The target is a protein-tyrosine-phosphatase from Triparma laevis.

Target sequence: MARQRDPGPSLMPFSDSITRLFVGNGAQAMDVKTLKRLNIGAVLNCAPNVCKDPVKKDHMKFISYATVDAHDDSTFSILSTCLDDATSFVDAAHARGKGVLVHCMAGSNRSATLGMAYILSRDKPNLFDLFEEASMVRPSILQNQSFQLQLCQLAKGLNCLTRRESDNVRNKKKVK

Starting minibinder: MRRITLWEFIAEDARGRSGVYIFLLLEEPSDERRRSALRVVEREARKQGIDVETLTVRVDEETGPVEVAR

Co-folded model of the target and the binder:
């Protein structure tokens, strides 16, 4: 909807299938009013070296916090290093009926990658459908090509990276 | 429906060990993004035990809507 207005897109469910999972930026992780409005009771900080955890005050005691120390570069193995812990944290919060915000600095690479990997692992949707859906919510995700590769390899192993070969090949060829 | 460009790198060493490495793009790939993707492929192939010193890499790009295989 309004993806160009503010410091980033509005916080909304990252996919239609897992509506209690949110992906966002560091500023959104500090926005108590929005967290309460969306029933977000858990926050996973994927960039603890550059993003502060929310201040622990009485009005913030409703939030469970965790970190995964992910780095947004071309060498970091984000899924093998972080996905298990991220998945456990999200599952625990969902079991309590609470939404989860998975965030990093911009909400574009580290948290988006882990959010998509979580959805792939739980629902095994087609990766292309998931990416299109997530891009409508956060339009600049997955610019880190190493993370793209890691996500595609996960999807391939889960049989979530398939398509009808003939239709795509024909679309690529304009009349000979 | 939005166009998604699929980059598929098929890498094989002289011993026949191979890998398929896939990237998703929302825009036409530049030469720099192609070179950057190749560096990622080489790094991942090395982790998987493929001999990058004898590596041959093919790149196949497809565009257009993608449907789920049933």
């Amino acid at each position: 909807m309004a993806r160009q207005r503010d410091p980033g897109p509005s916080l909304m469910p990252f996919s239609d299938s897992i509506t209690r999972l949110f992906v966002g930026n560091g500023a959104q992780a500090m926005d108590v009013k929005t967290l309460k409005r969306l029933n977000i009771g858990a926050v996973l900080n994927c960039a603890p070296n550059v993003c502060k955890d929310p201040v622990k005050k009485d009005h913030m005691k409703f939030i469970s916090y965790a970190t995964v120390d992910a780095h947004d570069d071309s060498t970091f193995s984000i899924l093998s290093t972080c996905l298990d812990d991220a998945t456990s944290f999200v599952d625990a919060a969902h079991a309590r009926g609470k939404g989860v915000l998975v965030h990093c600095m911009a909400g574009s690479n580290r948290s988006a990658t882990l959010g998509m990997a979580y959805i792939l692992s739980r629902d095994k949707p087609n990766l292309f459908d998931l990416f299109e859906e997530a891009s409508m919510v956060r339009p600049s995700i997955l610019q880190n090509q190493s993370f793209q590769l890691q996500l595609c390899q996960l999807a391939k192993g889960l049989n979530c990276l398939t398509r009808r070969e003939s239709d795509n090949v024909r679309n690529k060829k304009k009349v000979k | 429906m939005r166009r998604i460009t699929l980059w598929e790198f098929i890498a094989e060493d002289a011993r026949g060990r191979s890998g398929v490495y896939i990237f998703l793009l929302l825009e036409e790939p530049s030469d720099e993004r192609r070179r950057s993707a190749l560096r990622v492929v080489e790094r991942e192939a090395r982790k998987q035990g493929i001999d990058v010193e004898t590596l041959t890499v093919r790149v196949d790009e497809e565009t257009g809507p993608v449907e789920v295989a049933r």

Nothing here is measured: every structure and outcome is a computer prediction.

## Trial 1: Y21R and A37R

Q: The binder's Y21, in strand 2, rests on target L149, while its A37, in helix 1, grazes target Q145. Do Y21R and A37R make a better or a worse binder?

A: A far worse one, by prediction. No reliable pose emerges, so neither arginine can be singled out.

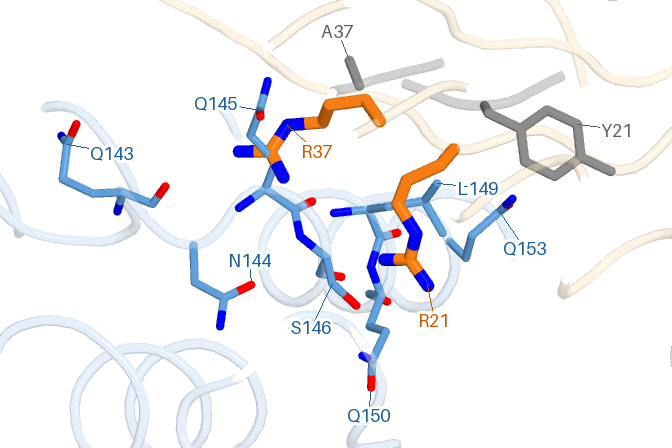
Y21R and A37R on the earlier pose, with old side chains gray, new ones orange and target residues, including Q145 and L149, blue. In every panel, a dashed line is a polar contact in that particular model; the text follows the consensus of the predictions, so the two can differ.

## Trial 2: M1R, V66I and V68A

Q: Binder M1 brushes target E132. In helix 2, V66 leans on target R163, and V68 skims target N126, D129 and T162. True or false: M1R, V66I and V68A weaken binding.

A: False; predicted binding improves, and this becomes the incumbent, the design to beat. None of the new residues holds a steady contact, but the pose shifts. Binder R2 and I4 reach target F131, and R2 hydrogen-bonds to target S135, while strand 2 gives up some contacts. The benefit may be indirect.

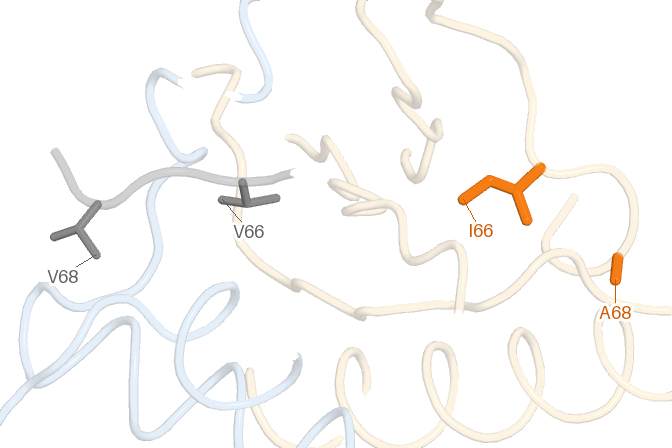
V66I and V68A, with the old binder overlaid on the new pose.

## Trial 3: F23Q and V40I

Q: In strand 2, F23 touches target K156 and L161 and makes a backbone hydrogen bond to target Q153. In helix 1, V40 covers target Q145, S146 and L149. Is F23Q with V40I affinity-enhancing, affinity-reducing or neutral?

A: Affinity-reducing, in the model. I40 keeps the same partners, while Q23 hydrogen-bonds to target Q145 and Q148 in a shifted pose. Those bonds may not repay the lost aromatic packing, though neither mutation is tested alone.

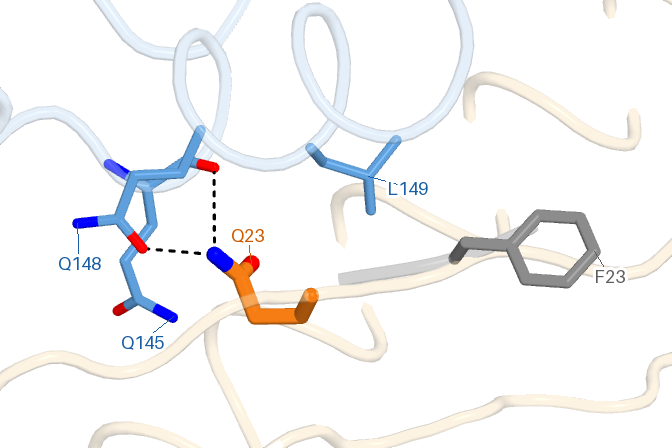
F23Q beside target Q145, Q148 and L149.

## Trial 4: A37F

Q: Binder A37 now makes a backbone hydrogen bond to target Q145. Is the A37F variant a tighter or a looser binder than the incumbent?

A: Predicted to be far looser, with no dependable pose. This helix position probably lacks room for a large side chain, which would also fit A37R.

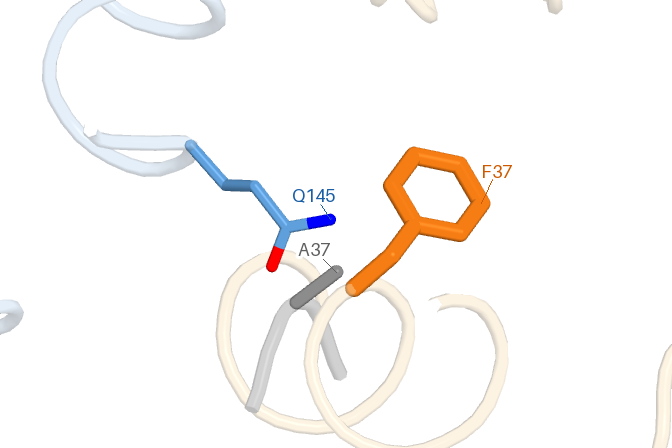
A37F beside target Q145.

## Trial 5: R15A and R33E

Q: Loop residue R15 has no lasting target contact, while R33, in helix 1, hydrogen-bonds with target Q143 and Q145. Do R15A and R33E leave binding intact?

A: No, they impair predicted binding. The binder sits differently, and E33 only grazes target Q145. A shorter, oppositely charged side chain probably cannot replace arginine's hydrogen bonding, although R15A may contribute.

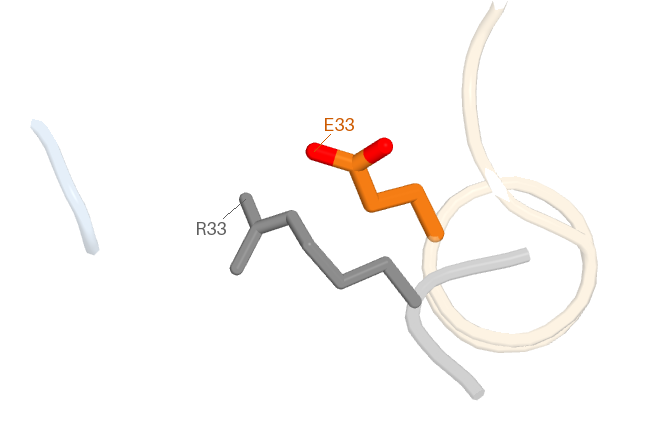
R33E, with the old binder overlaid on the new pose.

## Trial 6: Y21F

Q: In the incumbent, Y21 only brushes target Q153. How does Y21F stack up on binding?

A: Far behind in the prediction, with no convincing placement on the target. Only a hydroxyl is removed, and the tyrosine's faint contact doesn't explain so large an effect.

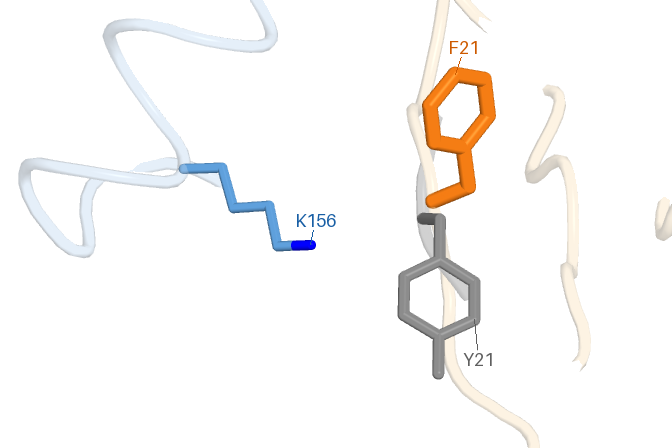
Y21F on the earlier pose, with target K156.

## Trial 7: V20L, Y21E and I66V

Q: Binder V20, in strand 2, and I66, in helix 2, lack steady contacts, and Y21 skims target Q153. Would you expect a better or a worse binder from V20L, Y21E and I66V?

A: The prediction is far worse, and the pose is unresolved. Every variant replacing Y21 fares badly, suggesting that tyrosine matters, though here the blame could be shared.

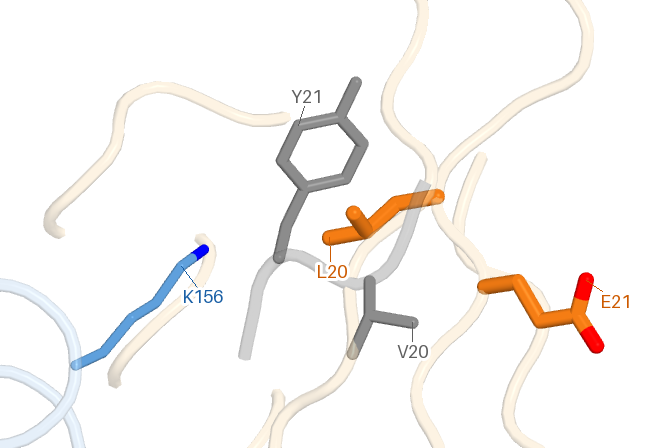
V20L and Y21E on the earlier pose, with target K156.

## Trial 8: L24Y and R33S

Q: In strand 2, L24 lies against target Q148 and L149, while binder R33 bonds with target Q143 and Q145. True or false: with L24Y and R33S, binding falls short of the incumbent's.

A: True, by a wide computed margin, and no trustworthy pose remains. Tyrosine may be too bulky for leucine's place, and serine too short to reach target Q143.

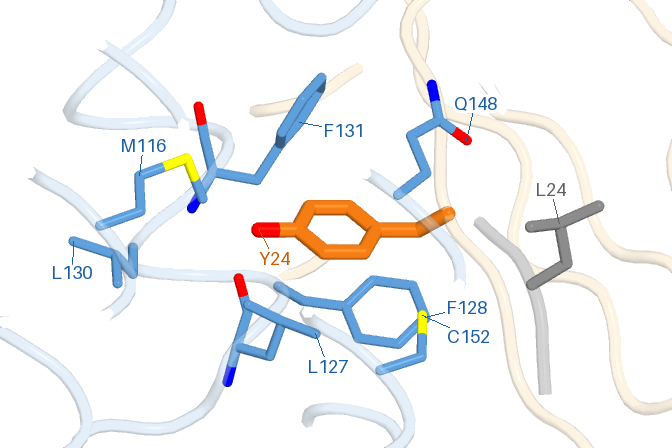
L24Y on the earlier pose, with target residues including L127, F128, F131 and C152.

## Trial 9: L6F, L26G and A37S

Q: In strand 1, L6 meets target F128 and R163. Loop residue L26 grazes target Q145 and Q148, and binder A37 has its backbone bond to Q145. How would you categorise L6F, L26G and A37S together: enhancing, reducing or neutral?

A: Strongly reducing for predicted affinity. With no credible pose, the cause is uncertain. Phenylalanine could crowd the interface, or glycine could loosen the loop.

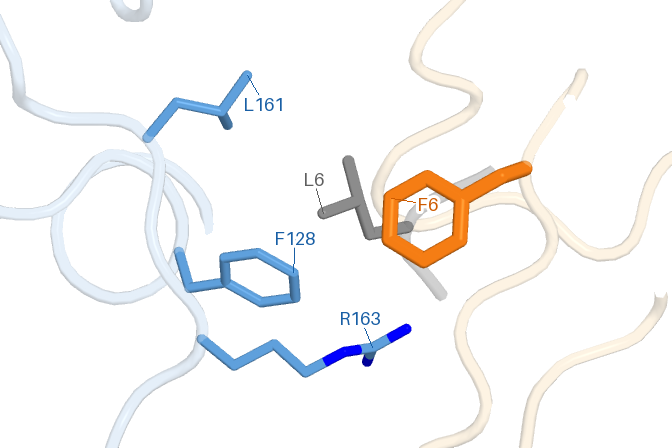
L6F on the earlier pose, with target F128, L161 and R163.

## Trial 10: Q48L

Q: In helix 1, Q48 lightly touches target Q153. Does Q48L make binding tighter or looser?

A: Looser, as modelled. L48 finds no steady partner, and binder L25 loses a backbone hydrogen bond to target Q148, although R33 gains a bond to target Q143. This peripheral spot may suit a polar side chain better.

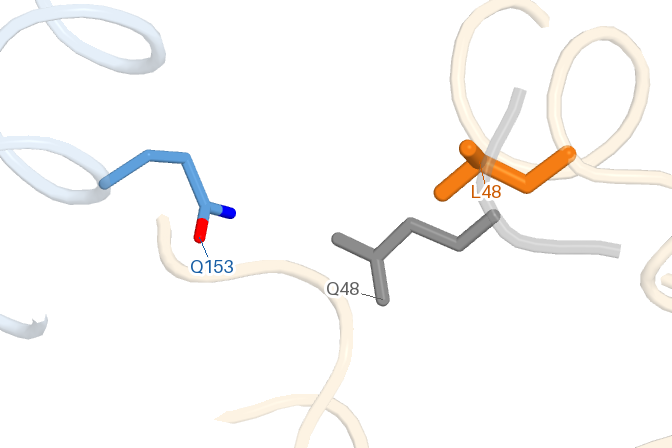
Q48L beside target Q153.

## Trial 11: L26F, E44F and D60S

Q: Binder L26 skims target Q145 and Q148, E44 in helix 1 rests on target L149, and D60 in strand 3 brushes target R163. Does binding survive L26F, E44F and D60S intact?

A: No, it is predicted to suffer. The mutations remove two negative charges and add two aromatic rings, but the pose is too uncertain to show which change matters.

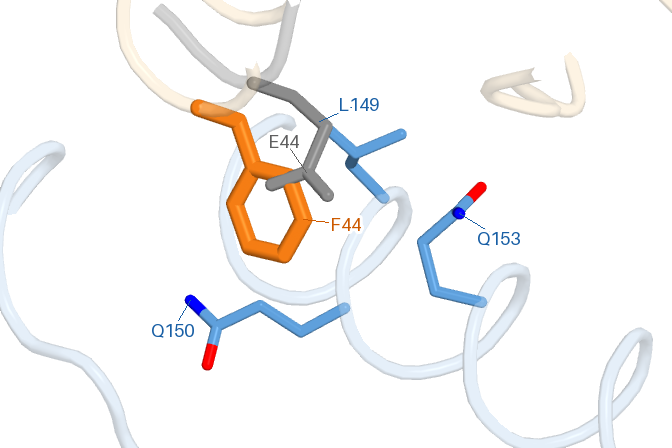
E44F beside target L149, Q150 and Q153.

## Trial 12: I22P

Q: In strand 2, I22 sits against target L149. Where does I22P stand against the incumbent?

A: Ahead on predicted binding, so it is carried forward. P22 keeps target L149 and adds target C152, Q153 and L161. As the pose shifts, binder E8 forms a salt bridge with target K156, while R2 leaves target F131 and S135. Proline often disrupts strands, but here its compact ring may fix a backbone shape that fits this largely nonpolar patch.

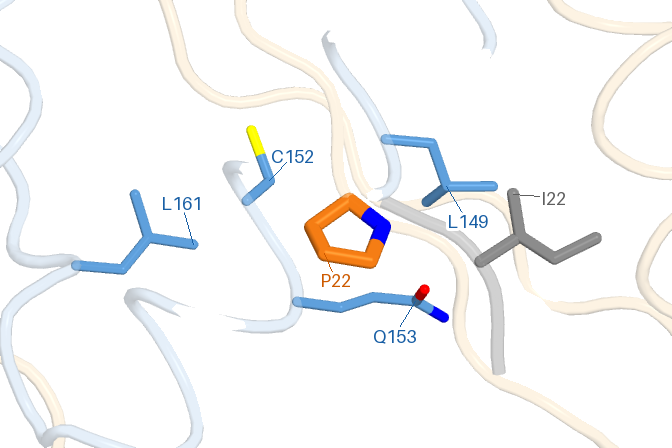
I22P with target L149, C152, Q153 and L161.

## Trial 13: L55K

Q: In strand 3, L55 presses against target V175. Can you judge whether L55K gives a better or a worse binder?

A: A much worse one, as computed. K55 holds no steady contact, the pose moves, and binder P22 loses target L149. The target's lysine-rich tail plausibly repels another positive charge.

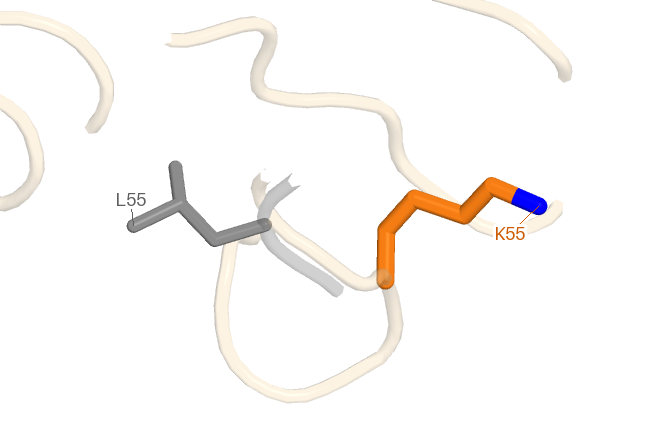
L55K, with the old binder overlaid on the new pose.

## Trial 14: I4R and L25F

Q: Loop residue I4 lies on target F128 and F131, and L25, in strand 2, grazes target Q145 and Q148. True or false: with I4R and L25F, the design binds less well than the incumbent.

A: False; it is predicted to bind better, and both mutations stay. R4 still touches target F128 and adds salt bridges to target D129 and E132, whereas F25 merely brushes target F128 and Q145. Binder W7, L24 and L26 gain packing on target R170, L161 and F131, respectively. Arginine's long stem and charged tip seem suited to an aromatic patch edged with acids, but its effect isn't isolated.

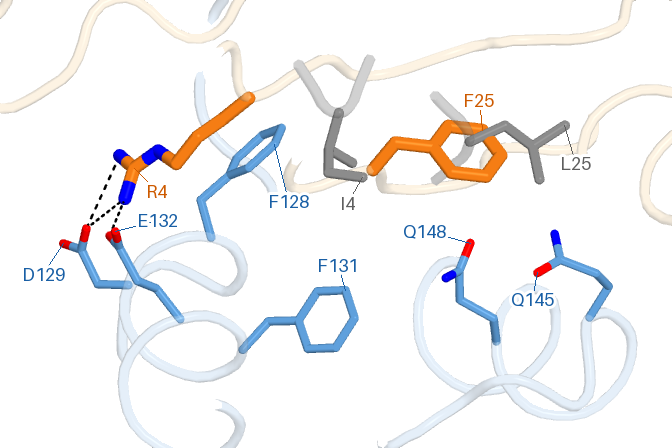
I4R and L25F with target residues including F128, D129, E132 and Q145.

## Trial 15: R2Y

Q: Loop residue R2 now forms a salt bridge with target E132. Is R2Y affinity-enhancing, affinity-reducing or neutral?

A: Sharply affinity-reducing, by prediction. Y2 has no stable partner, and binder D51 and V57 lose contacts with the target's tail. Neutral tyrosine cannot keep the salt bridge, which may help steady the wider interface.

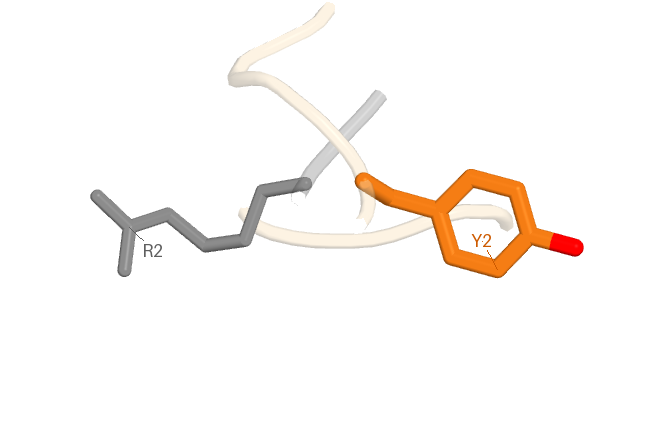
R2Y, with the old binder overlaid on the new pose.

## What the target wants

The best design comes from trial 14. It carries M1R, I4R, I22P, L25F, V66I and V68A, and is predicted to bind far better than the start, with a confidently modelled interface.

Final sequence: RRRRTLWEFIAEDARGRSGVYPFLFLEEPSDERRRSALRVVEREARKQGIDVETLTVRVDEETGPIEAAR

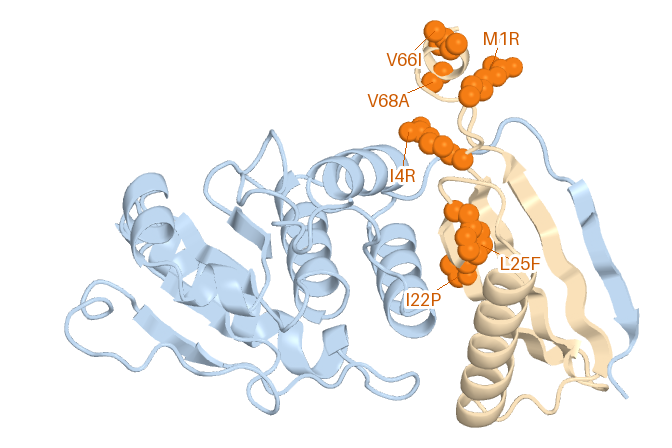
The final complex, with the target pale blue, the binder pale orange and mutated side chains as orange spheres.

The predictions favor a nonpolar center, with binder L6, P22, F23, L24 and L26 covering target F128, F131, L149, C152 and L161. They also favor tyrosine at binder position 21. Around that center, charges are complementary: binder R2 and R4 face the target's D129 and E132 patch, and binder E8 meets target K156.

In helix 1, the favored design keeps A37 small, V40 nonpolar and Q48 polar, with R33 hydrogen-bonding to target Q143 and Q145. Binder E53, L55, V57 and V59 pair backbone to backbone with the target's tail, between N168 and V175.

Single mutations argue against bulk at binder position 37, lysine at 55, leucine at 48, and removing R2's charge or Y21's hydroxyl. The predictions also disfavor glutamine at 23, tyrosine at 24 and replacing R33, though that evidence comes only from combined mutations.